Nanobody design against a bacterial cupin

A tryptophan, set in a strand among charged neighbours, was the most distinctive residue of the site studied on this bacterial cupin domain-containing protein. All structures below were predicted by computer, and all outcomes were calculated from their interfaces rather than measured.

Target: MRFVHHPAATVTGPLQPKGQRPGADSGDPQISSVAFDAPDDVRVGVWQCEPGGWPVRNRPDTETCYILSGRATITDAATGDRYEVVAGDVIVQPKGWSGRWDVTETVRKVYSIGVPAADG

Starting nanobody: QVQLQQSGGGLVQAGGSLRLSCAASGRTFSSYTNGWFRQAPGKEREFVGGIGWGGRYITYADSVRGRFTISRDDAKATVYLQMNSLKPEDTAVYYCATIKFDDYYLEEDYFDIWGQGTQVTVSS

Modelled complex:
């Protein structure tokens, strides 16, 4: 695997529209994204979403992301804790996690999702 | 429009193996993310594993990791689930599903095309 570099312009620049976030139950949260070239054991990219909300059920993977801009409330289903997420924050949605997102100002984030390497 | 046809289920004794197949029709298969899910009686459907476009980004649920293997054959537009070391708790209806996506997402809500389901029964 080779070193991969995605300059700042690719992070802050145009994204591909993807339509409404699947599972949305409030608002009309429109997603835009771009996936970056990355090694096979990780997915990396930029994601943006307009205001709206959706539940997250039992994540199949762990996502770490850095919030570039926007605002959302994230609610943990197990504890009921609510987190206000803003630019500059790092959040981790671990494998198995359930909760919800409620975006109140268009969020843009850089994400990294771990994909387990093949055993051996 | 993509349709998914499943095959390969059945009855097997604990410790045995089965291979499930899921054949796609109607569209170019290679640009799709594929997932396997299962639902035991009285339980919620759960993620088993997923495989991204080009056979990349393979992920497994912890309960099957090391026992199940996902593969795909783009020339045959088919995804496979090889299930080894089967246990009675693996008994379920198994579903293959796919997303028309150039990104890899495994959350169940992203899967919009589903196979008909295949019963797997593992006797003790």
């Amino acid at each position: 695997m080779r070193f991969v570099h995605h300059p700042a312009a690719t992070v802050t620049g145009p994204l591909q529209p993807k339509g409404q976030r699947p599972g949305a139950d409030s608002g009309d949260p429109q997603i835009s994204s771009v996936a970056f070239d990355a090694p096979d054991d990780v997915r990396v990219g930029v994601w943006q979403c307009e205001p709206g909300g959706w539940p997250v059920r039992n994540r199949p993977d762990t996502e770490t992301c850095y919030i570039l801009s926007g605002r959302a409330t994230i609610t943990d289903a197990a504890t009921g804790d609510r987190y206000e997420v803003v630019a500059g924050d790092v959040i981790v949605q671990p494998k198995g996690w359930s909760g919800r997102w409620d975006v109140t100002e268009t969020v843009r984030k850089v994400y990294s999702i771990g994909v387990p390497a093949a055993d051996g | 429009q993509v349709q998914l046809q499943q095959s390969g289920g059945g009855l097997v004794q604990a410790g045995g193996s089965l291979r499930l197949s899921c054949a796609a029709s109607g569209r170019t298969f290679s640009s799709y993310t594929n997932g396997w899910f299962r639902q035991a009686p009285g339980k919620e459907r759960e993620f088993v594993g997923g495989i991204g476009w080009g056979g990349r980004y393979i992920t497994y649920a912890d309960s099957v990791r090391g026992r199940f293997t996902i593969s795909r054959d783009d020339a045959k537009a088919t995804v496979y689930l090889q299930m080894n070391s089967l246990k009675p708790e693996d008994t379920a209806v198994y579903y293959c599903a796919t997303i028309k996506f150039d990104d890899y997402y495994l959350e169940e809500d992203y899967f919009d095309i589903w196979g008909q389901g295949t019963q797997v029964t593992v006797s003790s």

Numbering runs sequentially along each chain and follows no antibody scheme. Swaps were always made in the nanobody, and each mutant was compared with the parent sequence, meaning the best design up to that point.

1. Asp103Ile and Asp109Ser changed the nanobody's third binding loop, CDR3. Asp103 had formed a salt bridge with target Lys18, while Asp109 had paired with target Arg57 and rested on Pro22 and Gly23. The swaps strengthened the predicted association, and this mutant became the parent sequence. Ile103 grazed target Ile31, Ser33 and Trp47, and Ser109 hydrogen-bonded to target Arg21 and the Pro55 backbone. Nanobody Glu44 took up a salt bridge with Arg57, which may have offset the loss of Asp109.

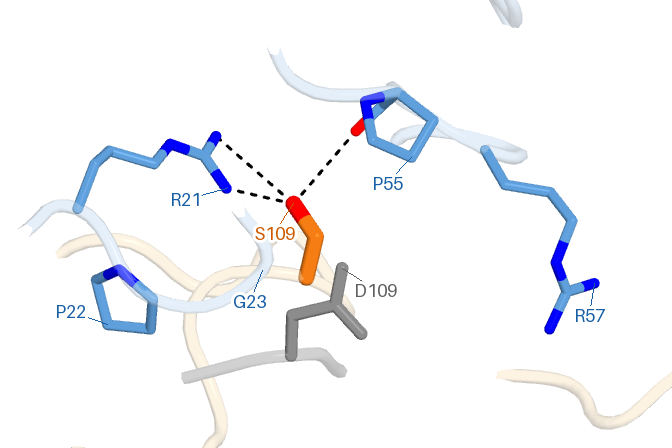
Asp109Ser near Arg21, Pro55 and Arg57, with the old side chain gray, the new one orange and target residues blue. Throughout, dashed lines are the polar contacts of just the one model drawn; a bond that most other predictions lack is treated as absent in the text.

2. Tyr105Phe and Leu106Lys altered CDR3 residues that had packed against the target, Tyr105 on Trp47, Tyr111 and Ile113, and Leu106 on Arg43. The modelled grip loosened sharply, and the mutant was dropped. No reliable binding pose emerged. A lysine so near target Arg43 might have been repelled.

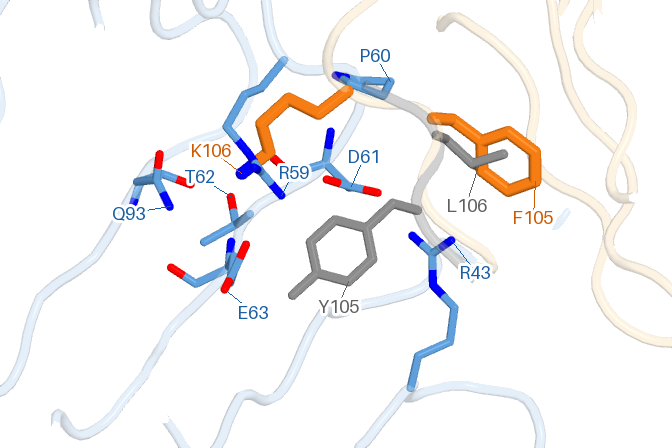
Tyr105Phe and Leu106Lys overlaid on the parent pose, near target Arg43, Pro60 and Asp61.

3. Trp53Ser, in CDR2, was combined with Tyr105Phe. Trp53 had made no lasting target contact, and Tyr105 had lain on target Trp47, Tyr111 and Ile113. This mutant was predicted to bind more tightly and became the parent sequence. Ser53 also stayed clear of the target and Phe105 kept the same partners, while nanobody Asp102 lost its salt bridge to target Lys18. These contacts did not explain the gain, but phenylalanine was evidently tolerated, which cast suspicion on Lys106 in mutant 2.

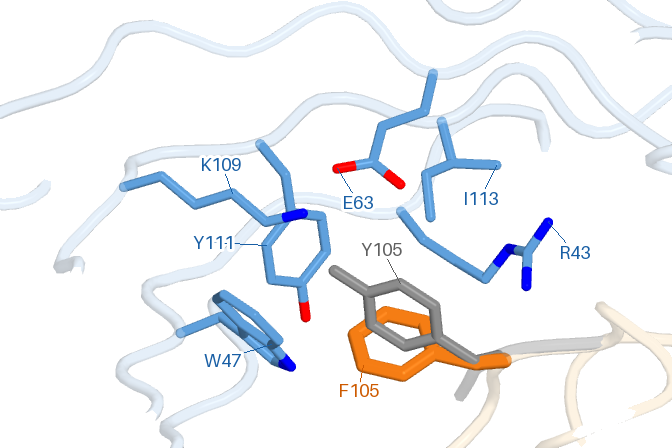
Tyr105Phe beside target Trp47, Tyr111 and Ile113.

4. Phe101Gly and Asp112Ala shortened two CDR3 side chains. Both had packed on target Pro22, and Phe101 on Lys18 as well. The target was expected to be bound less well, so the parent sequence stayed. Gly101 made no lasting contact, Ala112 only brushed Pro22, and nanobody Tyr110 came off that proline too. Uncovering its nonpolar ring was a plausible cost.

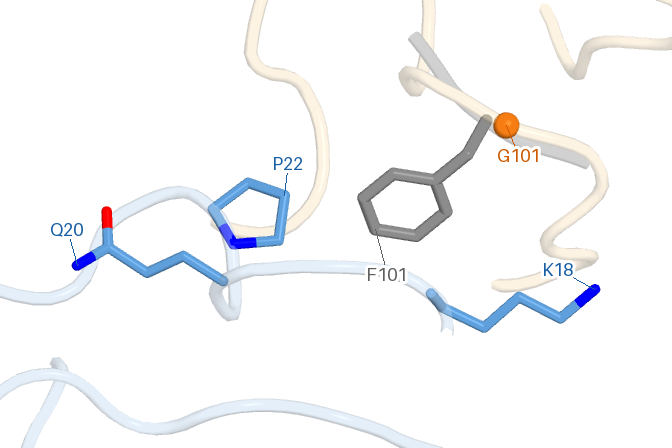
Phe101Gly beside target Lys18, Gln20 and Pro22.

5. Ile58Tyr replaced a CDR2 residue lying on target Ala118, and Phe105Tyr restored the hydroxyl to the ring against target Trp47, Tyr111 and Ile113. Computed binding came out far weaker, and neither swap was kept. The model could not place the nanobody with confidence. Since Tyr105 had been accommodated in earlier designs, the added bulk at position 58 was the likelier cause.

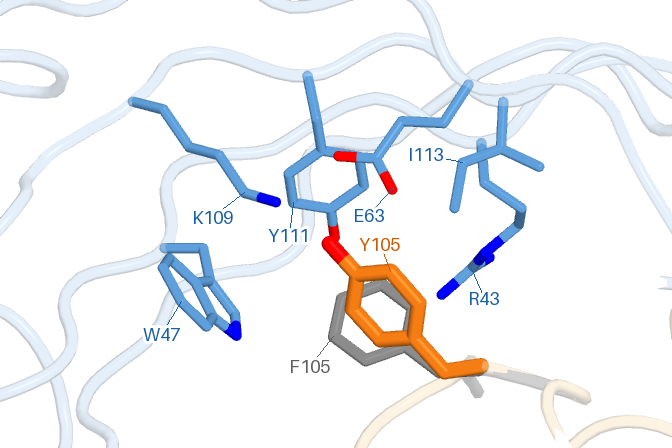
Phe105Tyr among target Trp47, Tyr111 and Ile113.

6. Ile103Ser and Ser109Tyr changed a residue that had lightly touched target Ile31 and Ser33 and another that had hydrogen-bonded to target Arg21. Predicted binding fell steeply, leaving the parent sequence in place. No dependable pose was found. Tyrosine may have been too large for the serine's space, although Ser103 could have contributed.

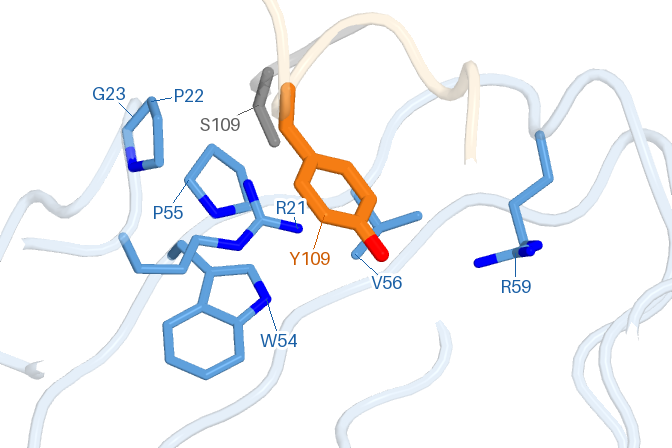
Ser109Tyr overlaid on the parent pose, near target Arg21, Trp54 and Pro55.

7. Thr33Pro, in CDR1, accompanied Tyr104Asp, in CDR3. Thr33 had no regular target partner, whereas Tyr104 had packed on target Arg43 and hydrogen-bonded to it through the backbone. The pair greatly strengthened the modelled association and was carried forward. Asp104 preserved both interactions and added a salt bridge to Arg43, while nanobody Tyr57 gained contacts with target Asp41 and Asp61. The new charge pair was an attractive explanation, but Pro33, though still away from the target, might have helped by stiffening its loop.

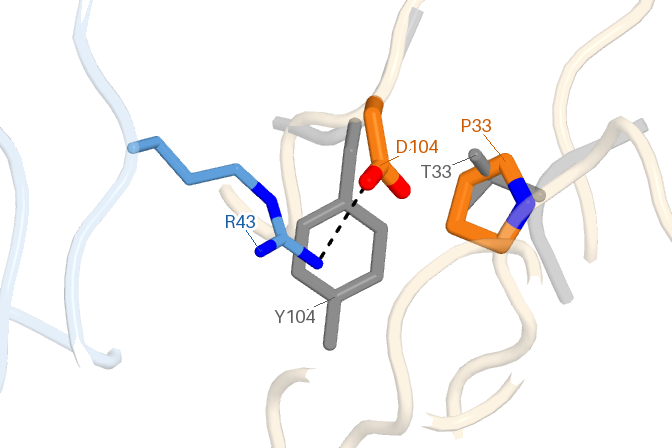
Tyr104Asp and Thr33Pro, with target Arg43.

8. Asp102Lys reversed the charge of a residue that, in the new parent sequence, held target Lys18 by a salt bridge and a backbone hydrogen bond. Tyr110His replaced a ring that had packed on target Arg21 and Pro22 and hydrogen-bonded to Trp47. The predicted grip slackened greatly, and the mutant was set aside. Its pose was uncertain. Lysine facing lysine would be expected to repel, and the shorter histidine might not have reached Trp47.

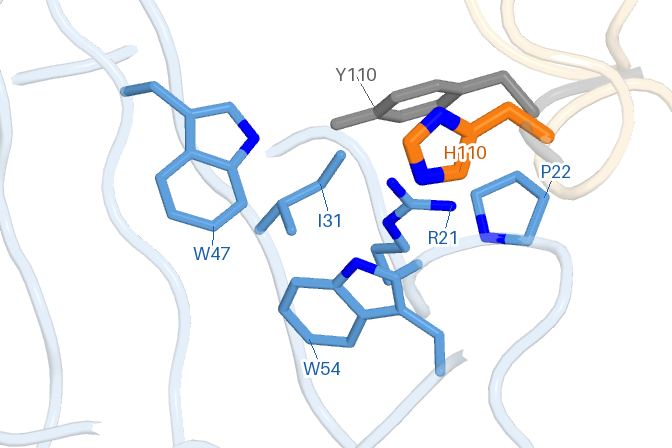
Tyr110His overlaid on the parent pose, near target Arg21, Pro22 and Trp47.

9. Gly52Asp and Phe105Arg put charges at two positions. Gly52, in CDR2, had just touched target Arg43, and Phe105 had covered target Trp47, Tyr111 and Ile113. This mutant was computed to bind far less tightly and was discarded. The nanobody shifted, with Asp52 meeting target Gly19 and the Gln20 backbone, and Arg105 only skimming Tyr111 and Ile113. A charged side chain probably suited this largely nonpolar patch poorly, though Asp52 may also have driven the shift.

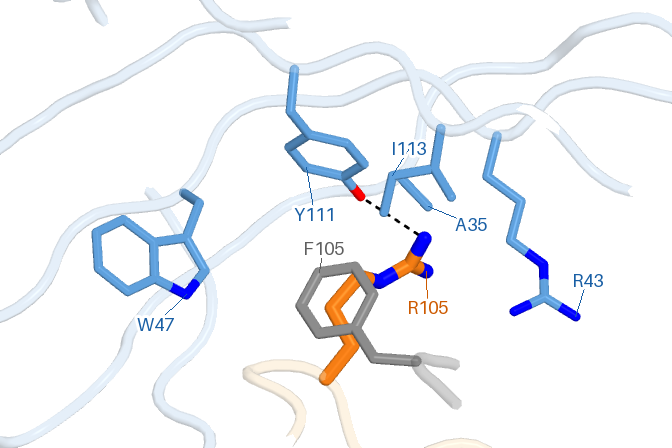
Phe105Arg near target Trp47, Tyr111 and Ile113.

10. Leu106Gln and Glu107Gln placed two amides in CDR3. Leu106 had grazed target Pro60 and Asp61, while Glu107 had formed a salt bridge with target Arg21 and packed on Val56 and Pro60. The target was predicted to be held much less well, so the parent sequence remained. No convincing pose was obtained. Neutral glutamine could not preserve the salt bridge, which may have mattered more than the leucine's light contacts.

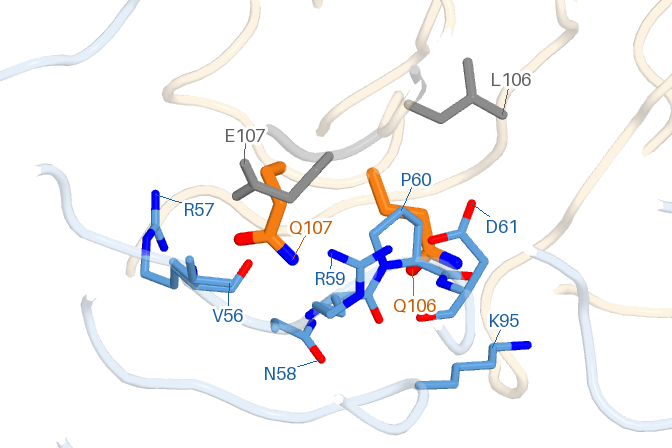
Glu107Gln and Leu106Gln overlaid on the parent pose, near target Val56, Pro60 and Asp61.

11. Phe101Tyr added a hydroxyl to the ring lying on target Lys18, Pro22 and Ile31, and Ser109Leu removed the one bonded to target Arg21. Modelled binding came out much weaker, and the pair was rejected. The nanobody's placement was unresolved. Leucine, bulkier than serine and without a polar side chain, was a plausible cause, but Tyr101 was never tested separately.

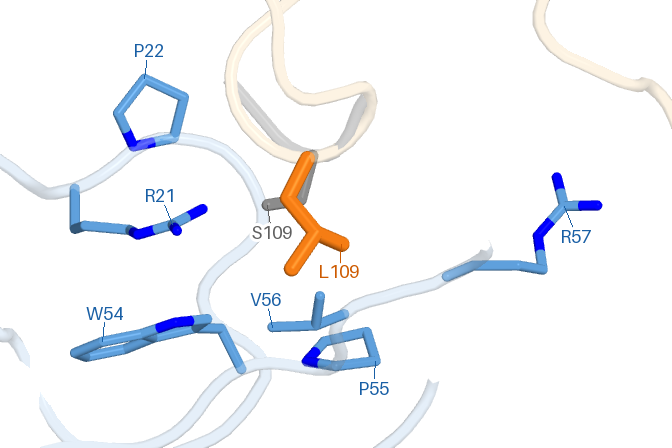
Ser109Leu overlaid on the parent pose, near target Arg21, Trp54 and Pro55.

12. Tyr57Met was paired with Ser109Arg. Tyr57, in CDR2, had packed on target Asp41, Val42, Arg43 and Gly114 and hydrogen-bonded to Asp61, while Ser109 had bonded to target Arg21. Predicted binding dropped heavily, and the parent sequence stood. No trustworthy pose resulted. Methionine lacked both ring and hydroxyl, and arginine would have brought a long, like-charged side chain toward Arg21.

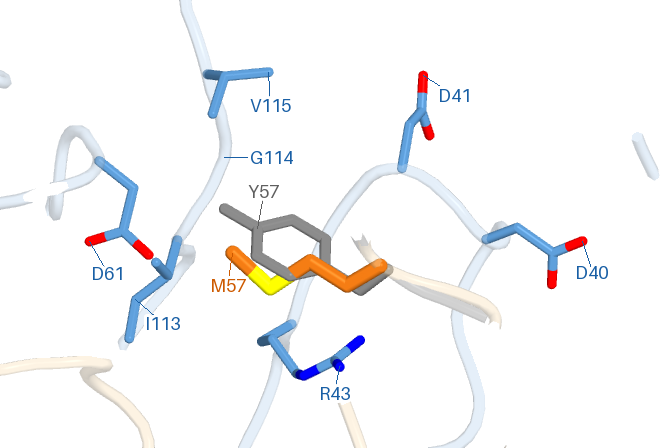
Tyr57Met overlaid on the parent pose, near target Asp41, Arg43 and Asp61.

13. Phe101Asp and Glu108Asp introduced two aspartates into CDR3. Phe101 had rested on target Lys18, Pro22 and Ile31, and Glu108 had paired with target Arg57. The swaps severely weakened the computed association and were not retained. The model settled on no clear pose. Asp101 presumably gave up nonpolar packing, as glycine had, and the shorter acid at 108 may have fallen short of Arg57.

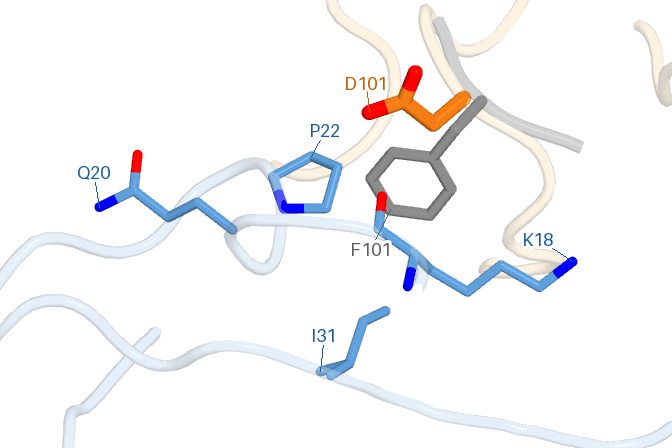
Phe101Asp overlaid on the parent pose, near target Lys18, Pro22 and Ile31.

14. Asp102Tyr and Ser109Asn changed the nanobody's partners for target Lys18 and Arg21, respectively. The predicted grip loosened considerably, and the mutant was dropped. Tyr102 kept the backbone hydrogen bond to Lys18 but had no salt bridge. Asn109 touched target Gly23 and bonded to the Pro55 backbone, leaving Arg21. Losing both links to basic side chains may have been the cost, although mutant 3 had improved without the Lys18 bridge.

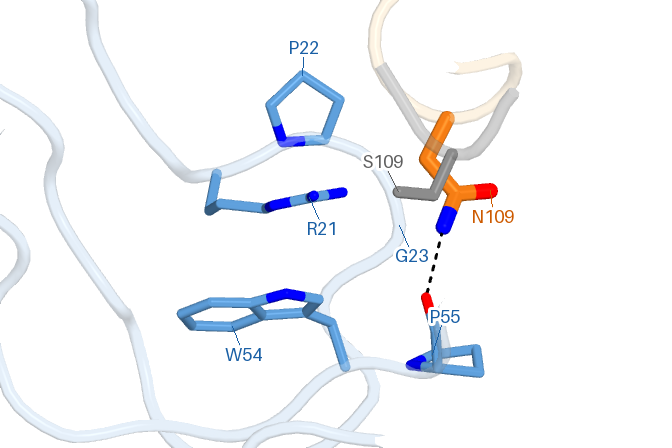
Ser109Asn near target Arg21, Gly23 and Pro55.

15. Phe105Trp enlarged the ring on target Trp47, Tyr111 and Ile113, and Leu106Val shortened the residue brushing target Pro60 and Asp61. This mutant was expected to bind far less tightly, so the parent sequence was kept. Its pose could not be assigned confidently. Tryptophan may have overfilled a space that accepted a single ring, or valine's branching near the backbone may have disturbed the loop.

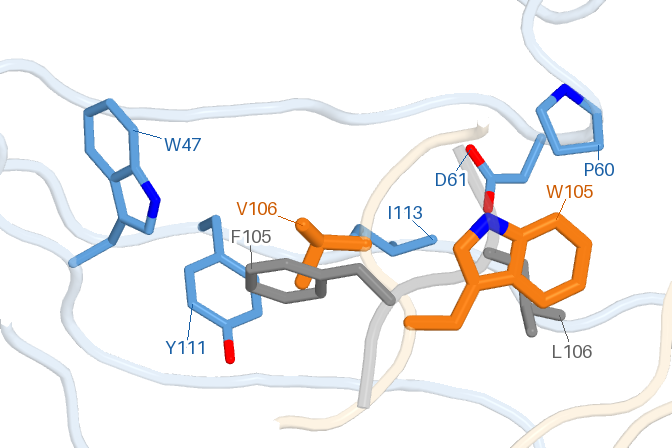
Phe105Trp and Leu106Val near target Trp47, Pro60, Tyr111 and Ile113.

16. Ser109Trp and Asp112Met replaced a hydrogen-bond partner of target Arg21 and a packing partner of target Pro22. The target was predicted to be bound much more poorly, and neither swap was adopted. No credible pose appeared. Crowding at 109 would fit the other large residues tried there, though each had come with a second swap.

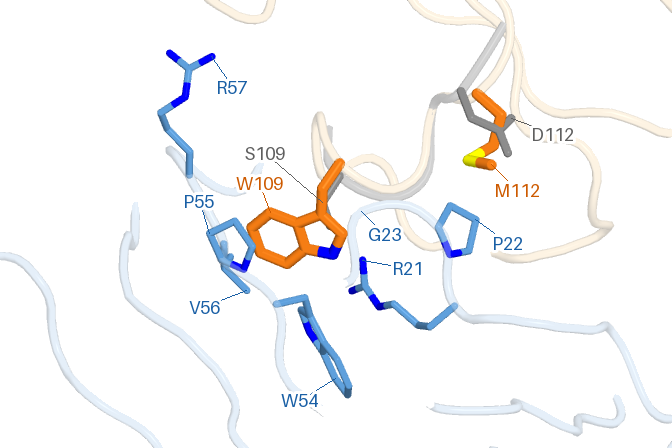
Ser109Trp and Asp112Met overlaid on the parent pose, near target Arg21, Pro22 and Trp54.

17. Tyr57Trp and Asp104Asn altered two residues that had packed on target Arg43. Tyr57 had also hydrogen-bonded to target Asp61, and Asp104 had formed a salt bridge with the arginine. Computed binding came out far weaker, and the parent sequence was retained. Trp57 lay on target Arg43 and Val115 without the Asp61 bond, and Asn104 hardly reached Arg43. Because asparagine resembles aspartate in size, this suggested a role for charge, though Trp57 could have shared the blame.

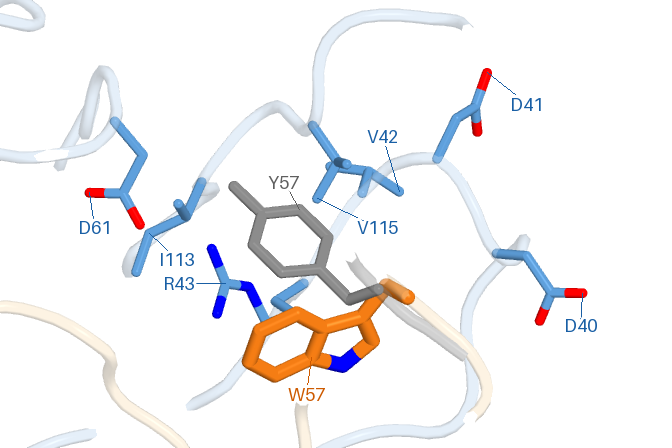
Tyr57Trp near target Arg43, Asp61 and Val115.

The best design overall was mutant 7, which carried Thr33Pro, Trp53Ser, Asp103Ile, Tyr104Asp, Tyr105Phe and Asp109Ser. It was predicted to bind far better than the starting nanobody, with a confidently modelled interface.

Final nanobody: QVQLQQSGGGLVQAGGSLRLSCAASGRTFSSYPNGWFRQAPGKEREFVGGIGSGGRYITYADSVRGRFTISRDDAKATVYLQMNSLKPEDTAVYYCATIKFDIDFLEESYFDIWGQGTQVTVSS

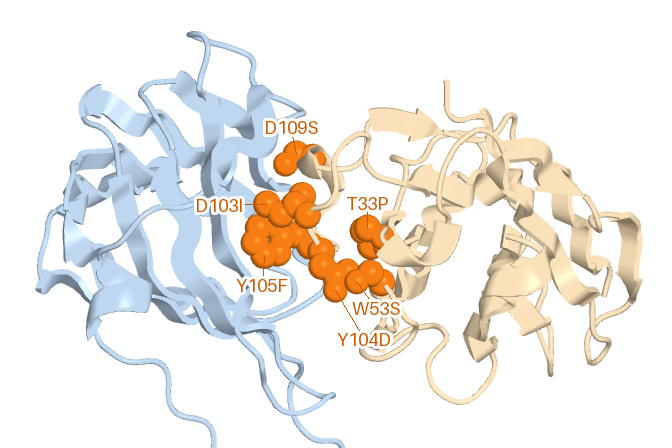
The final complex, with the target pale blue, the nanobody pale orange and side chains that differ from the start as orange spheres.

Because swaps came in pairs, preferences at single positions remained inferences. The predictions favored acidic nanobody residues opposite the target's basic ones: Asp104 at Arg43, Glu107 at Arg21, Asp102 at Lys18, and Glu108 and Glu44 at Arg57. Framework Asp62 likewise paired with target Lys95.

They also favored single aromatic rings, with nanobody Phe105 on target Trp47, Tyr111 and Ile113, and Phe101 and Tyr110 on target Pro22. Nanobody Tyr57 provided both packing on target Arg43 and a hydrogen bond to Asp61. A small, polar serine suited nanobody position 109, beside target Arg21, and leucine was best left at 106.

The changes to avoid, on these predictions, were bulk at 109, positive charge at 102, 105, 106 or 109, neutral replacements for the acids at 102, 104 and 107, tryptophan at 57 or 105, and loss of the ring at 101.